Client: What is the target, and where is the site?

Consultant: It is prefoldin subunit 5 (PFD5) from Arabidopsis thaliana. The site spans helices and neighbouring strands, mixing hydrophobic, polar and charged side chains.

Client: The target sequence is: MASSSSRGEMEKMGIDQLKALKEQADLEVNLLQDSLNNIRTATVRLDAAAAALNDLSLRPQGKKMLVPLTASLYVPGTLDEADKVLVDIGTGYFIEKTMDDGKDYCQRKINLLKSNFDQLFEVAAKKKSVADEAGMVLQAKVKQLTAATTS

The starting antibody Fv is: VH: EVQLVESGGGLVRPGRSLRLSCTVSGFTFGDYAMSWVRQAPGKGLEWISFIRSKAYGGTTYYAASVKGRFTISRDDSKNIAYLQMNSLKTEDTAVYYCARDEDYGIYWEGYFDLWGQGTTVTVSS VL: DIQMTQSPSSLSASVGDRVTITCRTSQGISSALAWYQQKPGKAPKLLIFDASSLESGVPSRFSGSGSGTVFTLTISSLQPEDFAAYYCQQFNSYPLTFGQGTRLEIK

Consultant: HC and LC mark heavy and light chain residues, numbered sequentially along each chain; unmarked residues are the target's. All structures and outcomes here are computed, and none has been confirmed by experiment. Each mutant is compared with the template, the best design so far.

Client: What about HC tyrosine 61 to glutamate with LC alanine 32 to aspartate?

Consultant: HC Tyr61 hydrogen-bonds to Gln119, and LC Ala32 rests against Arg108. The mutant is about as likely to bind, by the model, so the template stays. Its placement is too uncertain to interpret.

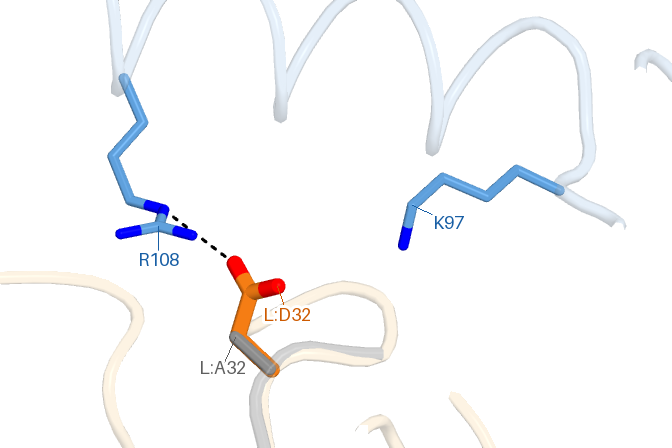
LC alanine 32 to aspartate near Lys97 and Arg108, with the old side chain gray, the new orange and the target blue. Only one of the repeated predictions is pictured each time, with dashes for its possible hydrogen bonds; the text follows the consensus of the predictions, so the two can differ.

Client: And HC tyrosine 61 to arginine alone?

Consultant: This replaces the same Gln119 partner. The model finds binding more likely, making this the template. HC Arg61 only grazes Gln119, while HC Tyr107 gains Leu46, so the benefit may be indirect.

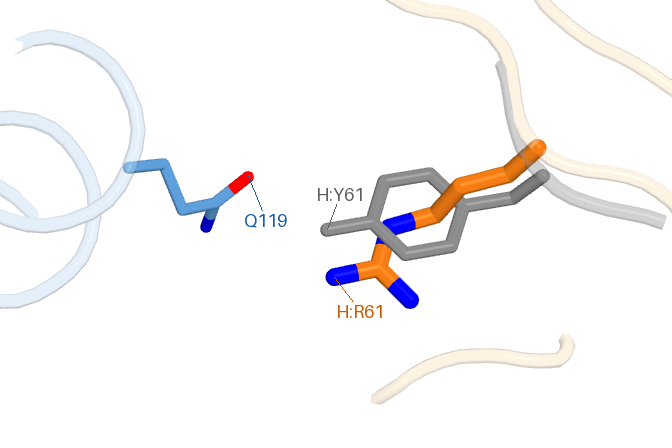
HC tyrosine 61 to arginine beside Gln119.

Client: HC arginine 61 to glutamate, with HC tyrosine 111 to tryptophan?

Consultant: The arginine grazes Gln119; the tyrosine has no stable contact. Predicted binding is slightly more likely, and both swaps carry forward. Neither new residue holds the target, though HC Tyr104 gains Thr91. The cause is unclear.

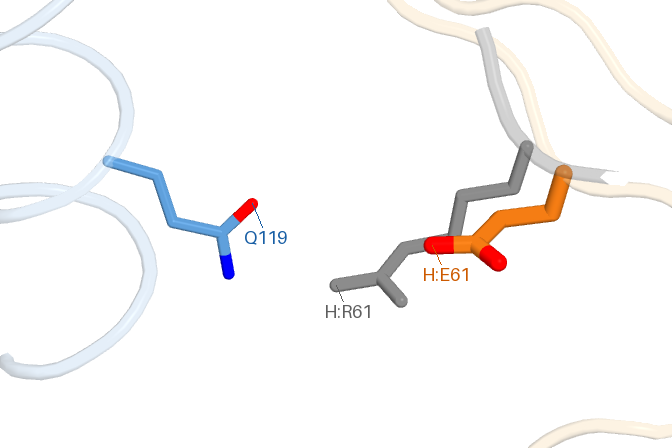
HC arginine 61 to glutamate near Gln119.

Client: What of HC arginine 52 to tyrosine, HC threonine 59 to arginine and HC tryptophan 111 to tyrosine?

Consultant: HC Arg52 brushes Gln119, HC Thr59 brushes Val123, and HC Trp111 has no steady partner. By the model, this mutant is less likely to bind and is dropped. HC Tyr52 hydrogen-bonds to Asn116 and HC Arg59 to Gln119, but the binder shifts and HC Tyr56 loses Asn38 and Leu120. The new bonds may not repay that disruption.

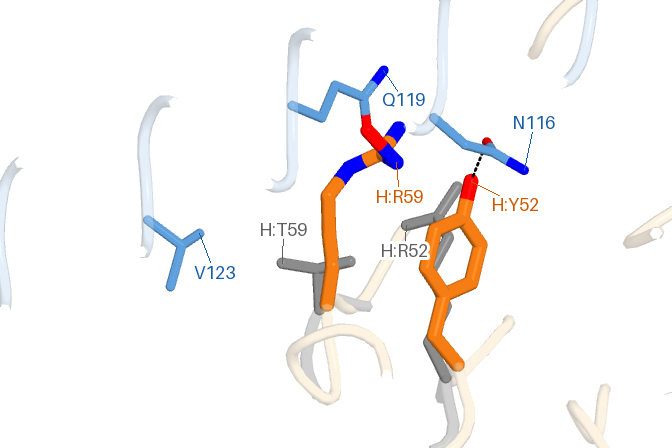
HC threonine 59 to arginine and HC arginine 52 to tyrosine, with Asn116, Gln119 and Val123.

Client: HC tyrosine 104 to phenylalanine, with HC tryptophan 111 to tyrosine?

Consultant: Of the two, only HC Tyr104 touches the target, at Thr91. Binding becomes less likely in the model, so the template stands. HC Phe104 meets Ile89, Thr91, Tyr105 and Lys109, but hydrogen bonds from HC Tyr56 to Asn38 and the HC Ile106 backbone to Asn116 disappear. Those losses may outweigh the added packing.

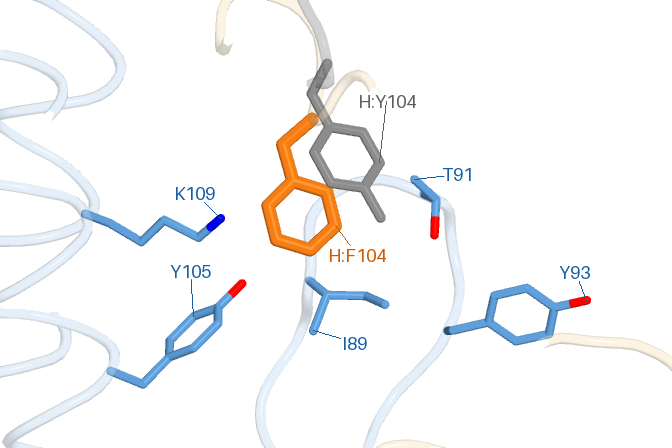
HC tyrosine 104 to phenylalanine among Ile89, Thr91, Tyr93, Tyr105 and Lys109.

Client: HC tyrosine 107 to leucine, again with HC tryptophan 111 to tyrosine?

Consultant: HC Tyr107, in CDR-H3, lies against Leu46, Lys109, Leu112 and Leu113, its backbone bonding to Asn116. The modelled chance of binding hardly moves, and neither swap is kept. Leucine retains Lys109 and Leu113, suggesting that a smaller hydrophobic group can serve.

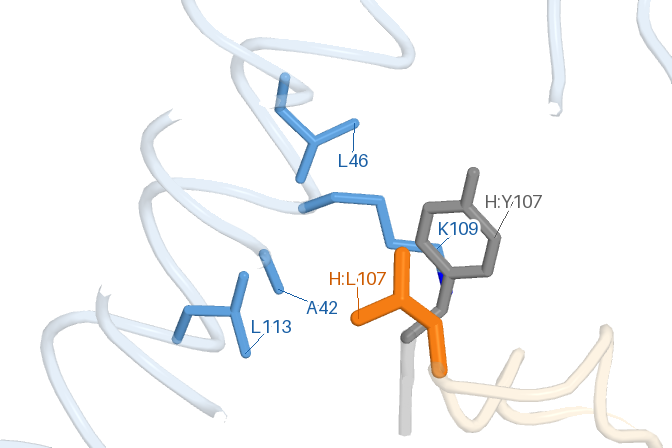
HC tyrosine 107 to leucine with Ala42, Leu46, Lys109 and Leu113.

Client: How about HC tyrosine 56 to histidine?

Consultant: This CDR-H2 ring covers Ser35, Ile39 and Leu120 and hydrogen-bonds to Asn38. The model rates binding about equally likely, leaving the template unchanged. Histidine only skims Leu32, Ser35 and Leu120, but a new bond from HC Arg52 to Gln119 may compensate.

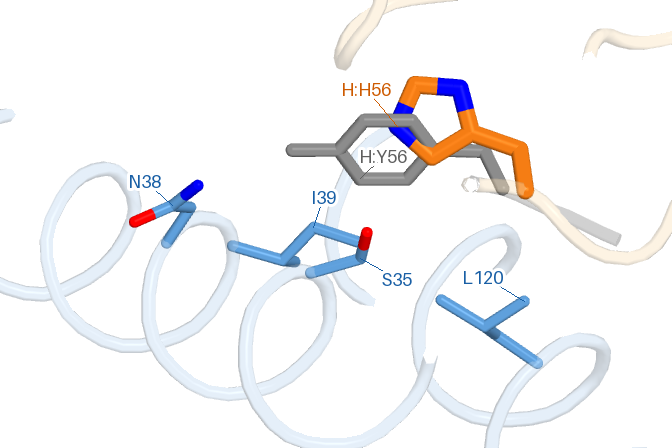
HC tyrosine 56 to histidine with Ser35, Asn38, Ile39 and Leu120.

Client: HC threonine 59 to isoleucine, with HC tryptophan 111 to tyrosine?

Consultant: The threonine just reaches Val123; the tryptophan holds nothing. This mutant is more likely to bind, by the model, and becomes the template. HC Ile59 settles against Gln119 and Val123, while HC Tyr111 makes no steady contact. Added nonpolar surface against the helix plausibly helps, although the swaps are not separated.

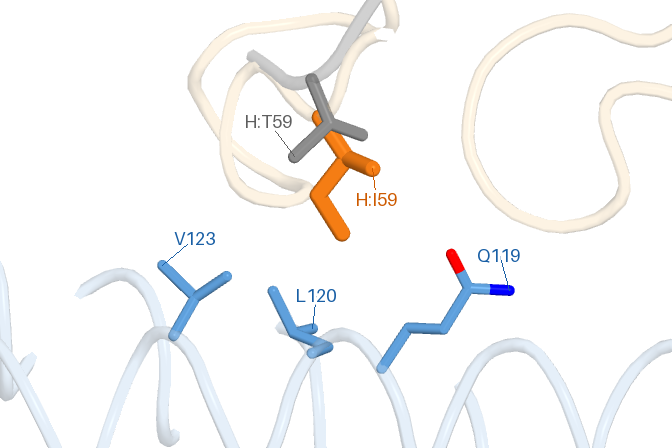
HC threonine 59 to isoleucine beside Gln119, Leu120 and Val123.

Client: HC aspartate 31 to arginine, with HC isoleucine 59 to threonine?

Consultant: The CDR-H1 aspartate has no stable partner; the isoleucine contacts Gln119 and Val123. The pair is predicted less likely to bind and is discarded. HC Arg31 finds no partner, and HC Thr59 only brushes Val123, so lost packing may contribute.

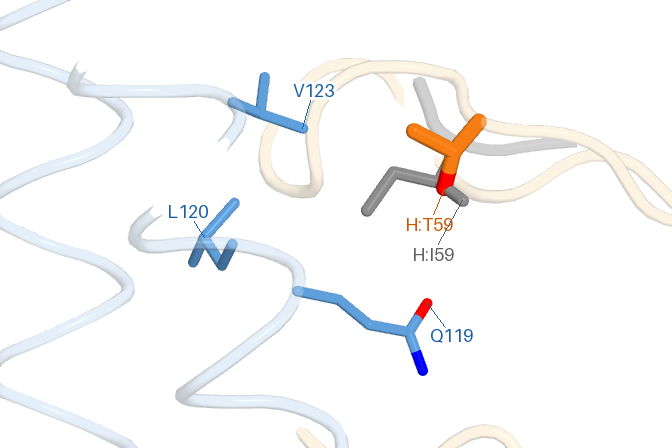
HC isoleucine 59 to threonine beside Gln119, Leu120 and Val123.

Client: What if HC alanine 55 to leucine accompanies HC isoleucine 59 to threonine?

Consultant: The alanine's backbone bonds to Ser35, and the isoleucine sits as before. The model sees about the same likelihood of binding, so the template holds. The binder shifts: the HC Leu55 backbone bonds to Ser35 and Asn38, while HC Thr59 bonds to Asn116 and meets Gln119 and Leu120. This arrangement may offset losing isoleucine.

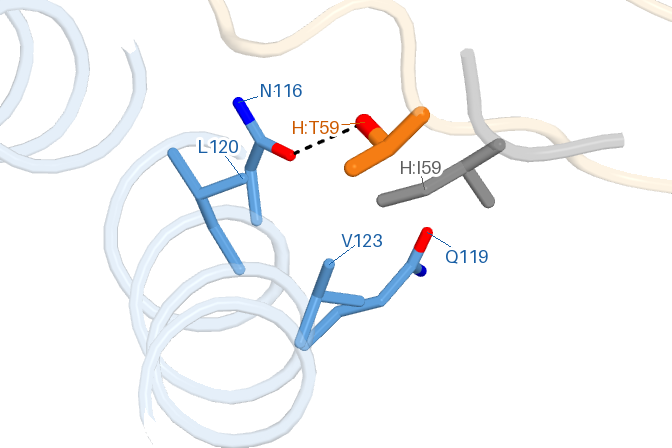
HC isoleucine 59 to threonine with Asn116, Gln119, Leu120 and Val123.

Client: And HC isoleucine 59 to tyrosine alone?

Consultant: Again the contact with Gln119 and Val123 is at stake. By the model, the mutant is far less likely to bind, so isoleucine stays. No reliable placement emerges; perhaps the rigid ring is too bulky here.

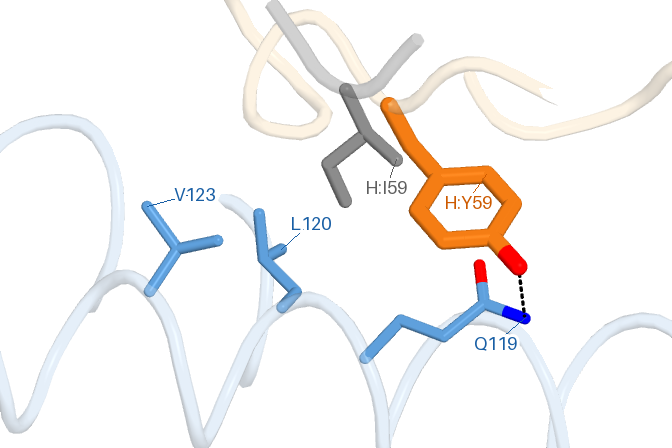
HC isoleucine 59 to tyrosine near Gln119, Leu120 and Val123.

Client: LC leucine 96 to tyrosine?

Consultant: This CDR-L3 leucine has no lasting target contact. Predicted binding is about as likely, and the swap is left out. Tyrosine makes none either, which probably explains the indifference.

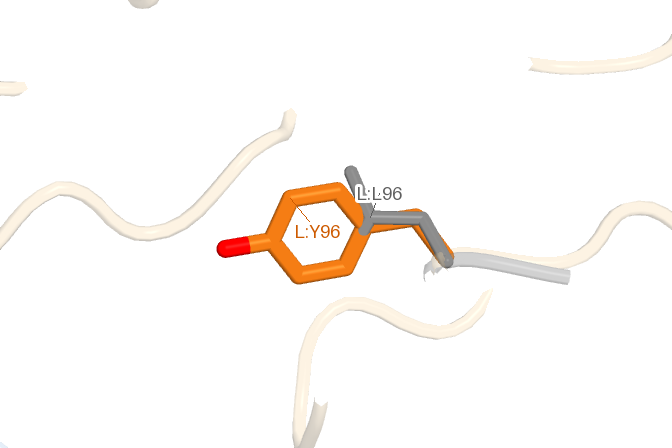
LC leucine 96 to tyrosine, with no target residue close enough to draw.

Client: HC tyrosine 104 to glutamate, with LC aspartate 50 to glutamate?

Consultant: HC Tyr104 touches Gly90 and Thr91 and bonds to the Gly90 backbone. LC Asp50 forms salt bridges with Lys97 and Arg108 and touches Tyr105. The model makes binding slightly more likely, and both swaps join the template. HC Glu104 has no steady contact; LC Glu50 keeps Arg108 and Tyr105, trading Lys97 for Ile95. Its longer reach may help, but neither swap can claim the credit.

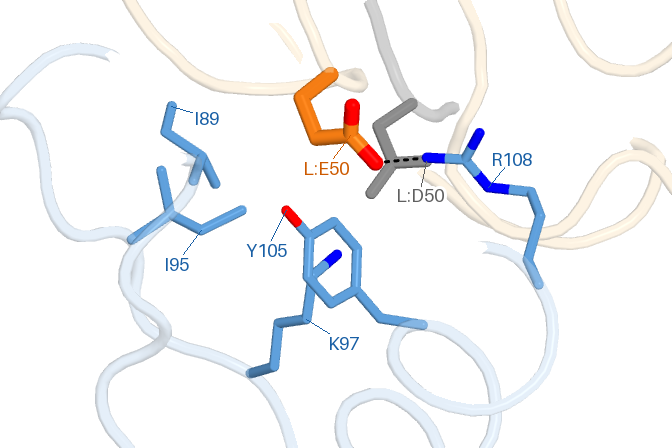
LC aspartate 50 to glutamate among Ile89, Ile95, Lys97, Tyr105 and Arg108.

Client: HC aspartate 103 to glycine?

Consultant: The aspartate has no stable target contact. The mutant is less likely to bind, by the model, and is set aside. Glycine has none either, but HC Ile106 loses Asn38 and its backbone bond to Asn116. Glycine's flexibility may unsettle CDR-H3.

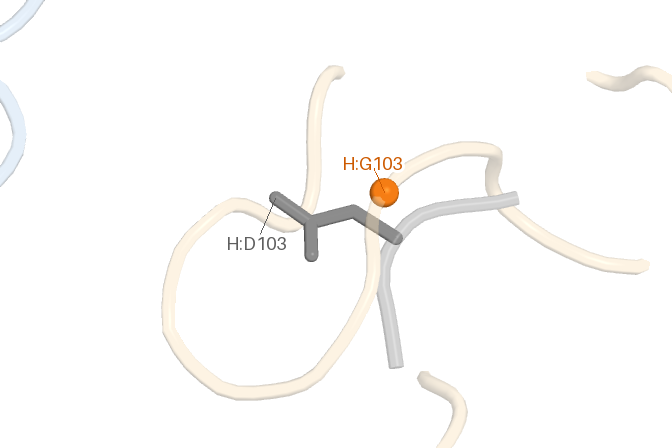
HC aspartate 103 to glycine, with no target residue close enough to draw.

Client: HC tyrosine 56 to glycine?

Consultant: The tyrosine still contacts Ser35, Asn38, Ile39 and Leu120. The computed likelihood of binding is roughly level, so the template remains. Glycine merely skims Leu32 and Leu120, but new salt bridges, HC Lys54 with Glu28 and HC Glu104 with Lys109, may make up for the ring.

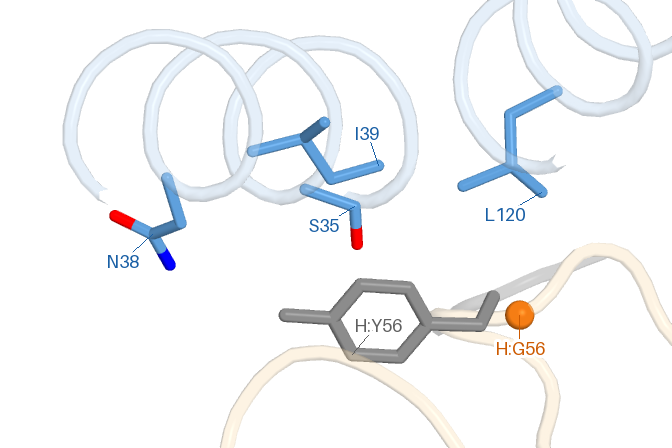
HC tyrosine 56 to glycine with Ser35, Asn38, Ile39 and Leu120.

Client: HC phenylalanine 50 to tyrosine, with LC serine 53 to isoleucine?

Consultant: The phenylalanine has no steady partner; the CDR-L2 serine grazes Ile95. Binding is about as likely in the model, and neither swap is adopted. HC Tyr50 stays unengaged. LC Ile53 meets Ile89 and Ile95, but LC Glu50 loses Ile95 and LC Ser30 its bond to Asp104, possibly cancelling the gain.

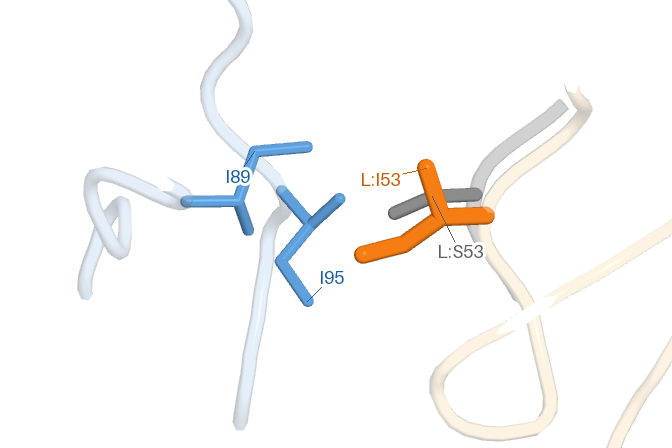
LC serine 53 to isoleucine beside Ile89 and Ile95.

Client: LC serine 53 to isoleucine with LC leucine 96 to tyrosine?

Consultant: Only the serine reaches the target, lightly, at Ile95. The model again finds binding about equally likely, and the template stays. LC Ile53 contacts Ile89, Tyr93 and Ile95, while LC Tyr96 holds nothing. Losses, again including the Asp104 bond, may balance that packing.

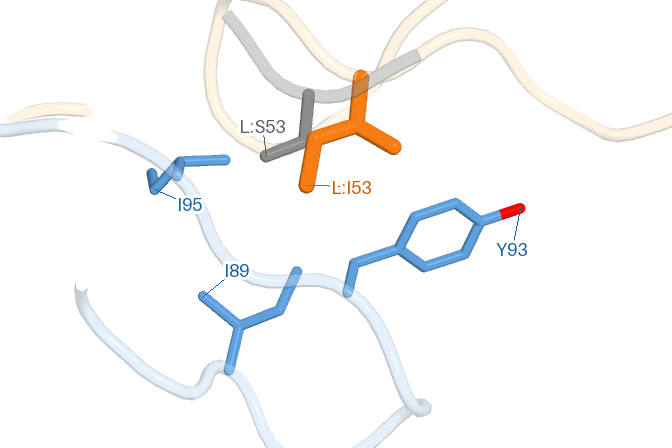
LC serine 53 to isoleucine with Ile89, Tyr93 and Ile95.

Client: HC glutamate 102 to arginine with LC serine 53 to isoleucine?

Consultant: The glutamate rests on Thr91, and the serine grazes Ile95. This pair is slightly more likely to bind, by the model, and becomes the template. HC Arg102 has no steady contact, LC Ile53 covers Ile89 and Ile95, and HC Glu109 gains Leu112. Isoleucine seems suited to these hydrophobic strand residues, but its other pairings are neutral, so the gain may depend on HC Arg102.

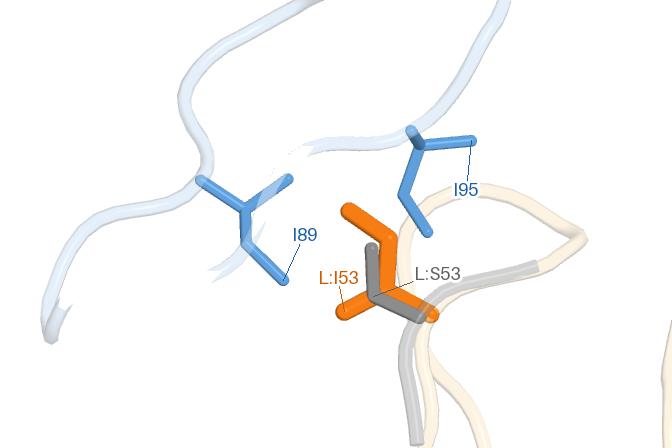
LC serine 53 to isoleucine near Ile89 and Ile95.

Client: HC alanine 55 to glutamine with LC glutamate 50 to valine?

Consultant: The alanine's backbone bonds to Ser35; the glutamate touches Tyr105 and pairs with Arg108. The predicted chance of binding barely changes, so neither is kept. HC Gln55 retains the bond and adds Leu31, while LC Val50 contacts Ile89. A new salt bridge from HC Lys54 to Glu28 may replace the lost one.

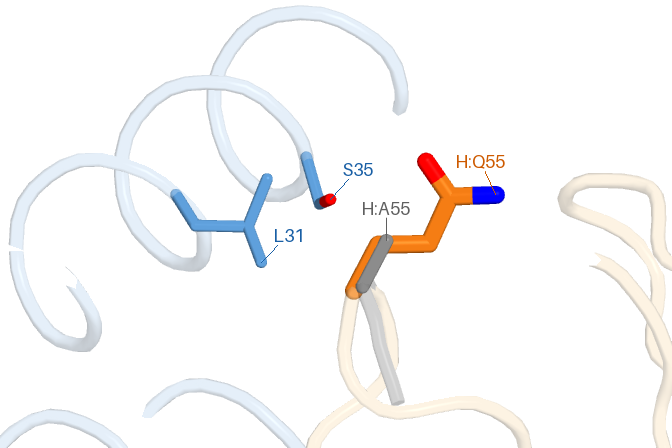
HC alanine 55 to glutamine beside Leu31 and Ser35.

Client: Which design is best overall?

Consultant: The current template: VH: EVQLVESGGGLVRPGRSLRLSCTVSGFTFGDYAMSWVRQAPGKGLEWISFIRSKAYGGITEYAASVKGRFTISRDDSKNIAYLQMNSLKTEDTAVYYCARDRDEGIYWEGYFDLWGQGTTVTVSS VL: DIQMTQSPSSLSASVGDRVTITCRTSQGISSALAWYQQKPGKAPKLLIFEASILESGVPSRFSGSGSGTVFTLTISSLQPEDFAAYYCQQFNSYPLTFGQGTRLEIK

It differs from the start at HC Ile59, HC Glu61, HC Arg102, HC Glu104, LC Glu50 and LC Ile53. By the model, it is far more likely to bind than the starting design, with moderate confidence in the interface.

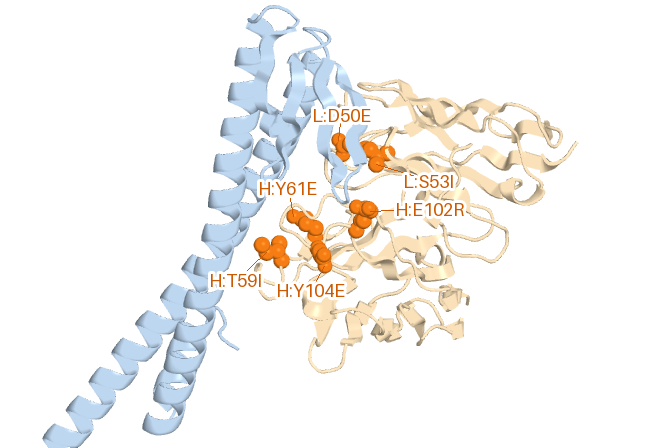
The final complex, with the target pale blue, the binder pale orange and side chains that differ from the start as orange spheres.

Client: What does this target want from a binder?

Consultant: The predictions favor a hydrophobic CDR-H3 tip on the helices. HC Ile106 and HC Tyr107 together cover Ile39, Leu46, Leu112 and Leu113, with backbone bonds to Asn116, which HC Arg52 and HC Trp108 also contact. Acidic side chains complement the basic patch: HC Glu109 pairs with Arg108 and Lys109, and LC Glu50 with Arg108, though valine there is tolerated in one pairing.

They also favor a medium, branched hydrophobic residue at HC 59 against Gln119 and Val123 and, more tentatively, at LC 53 against Ile89 and Ile95. HC 56 accepts smaller residues despite its broad contacts. They argue against tyrosine at HC 59, glycine at HC 103, and combinations that add local contacts while disturbing the surrounding interface.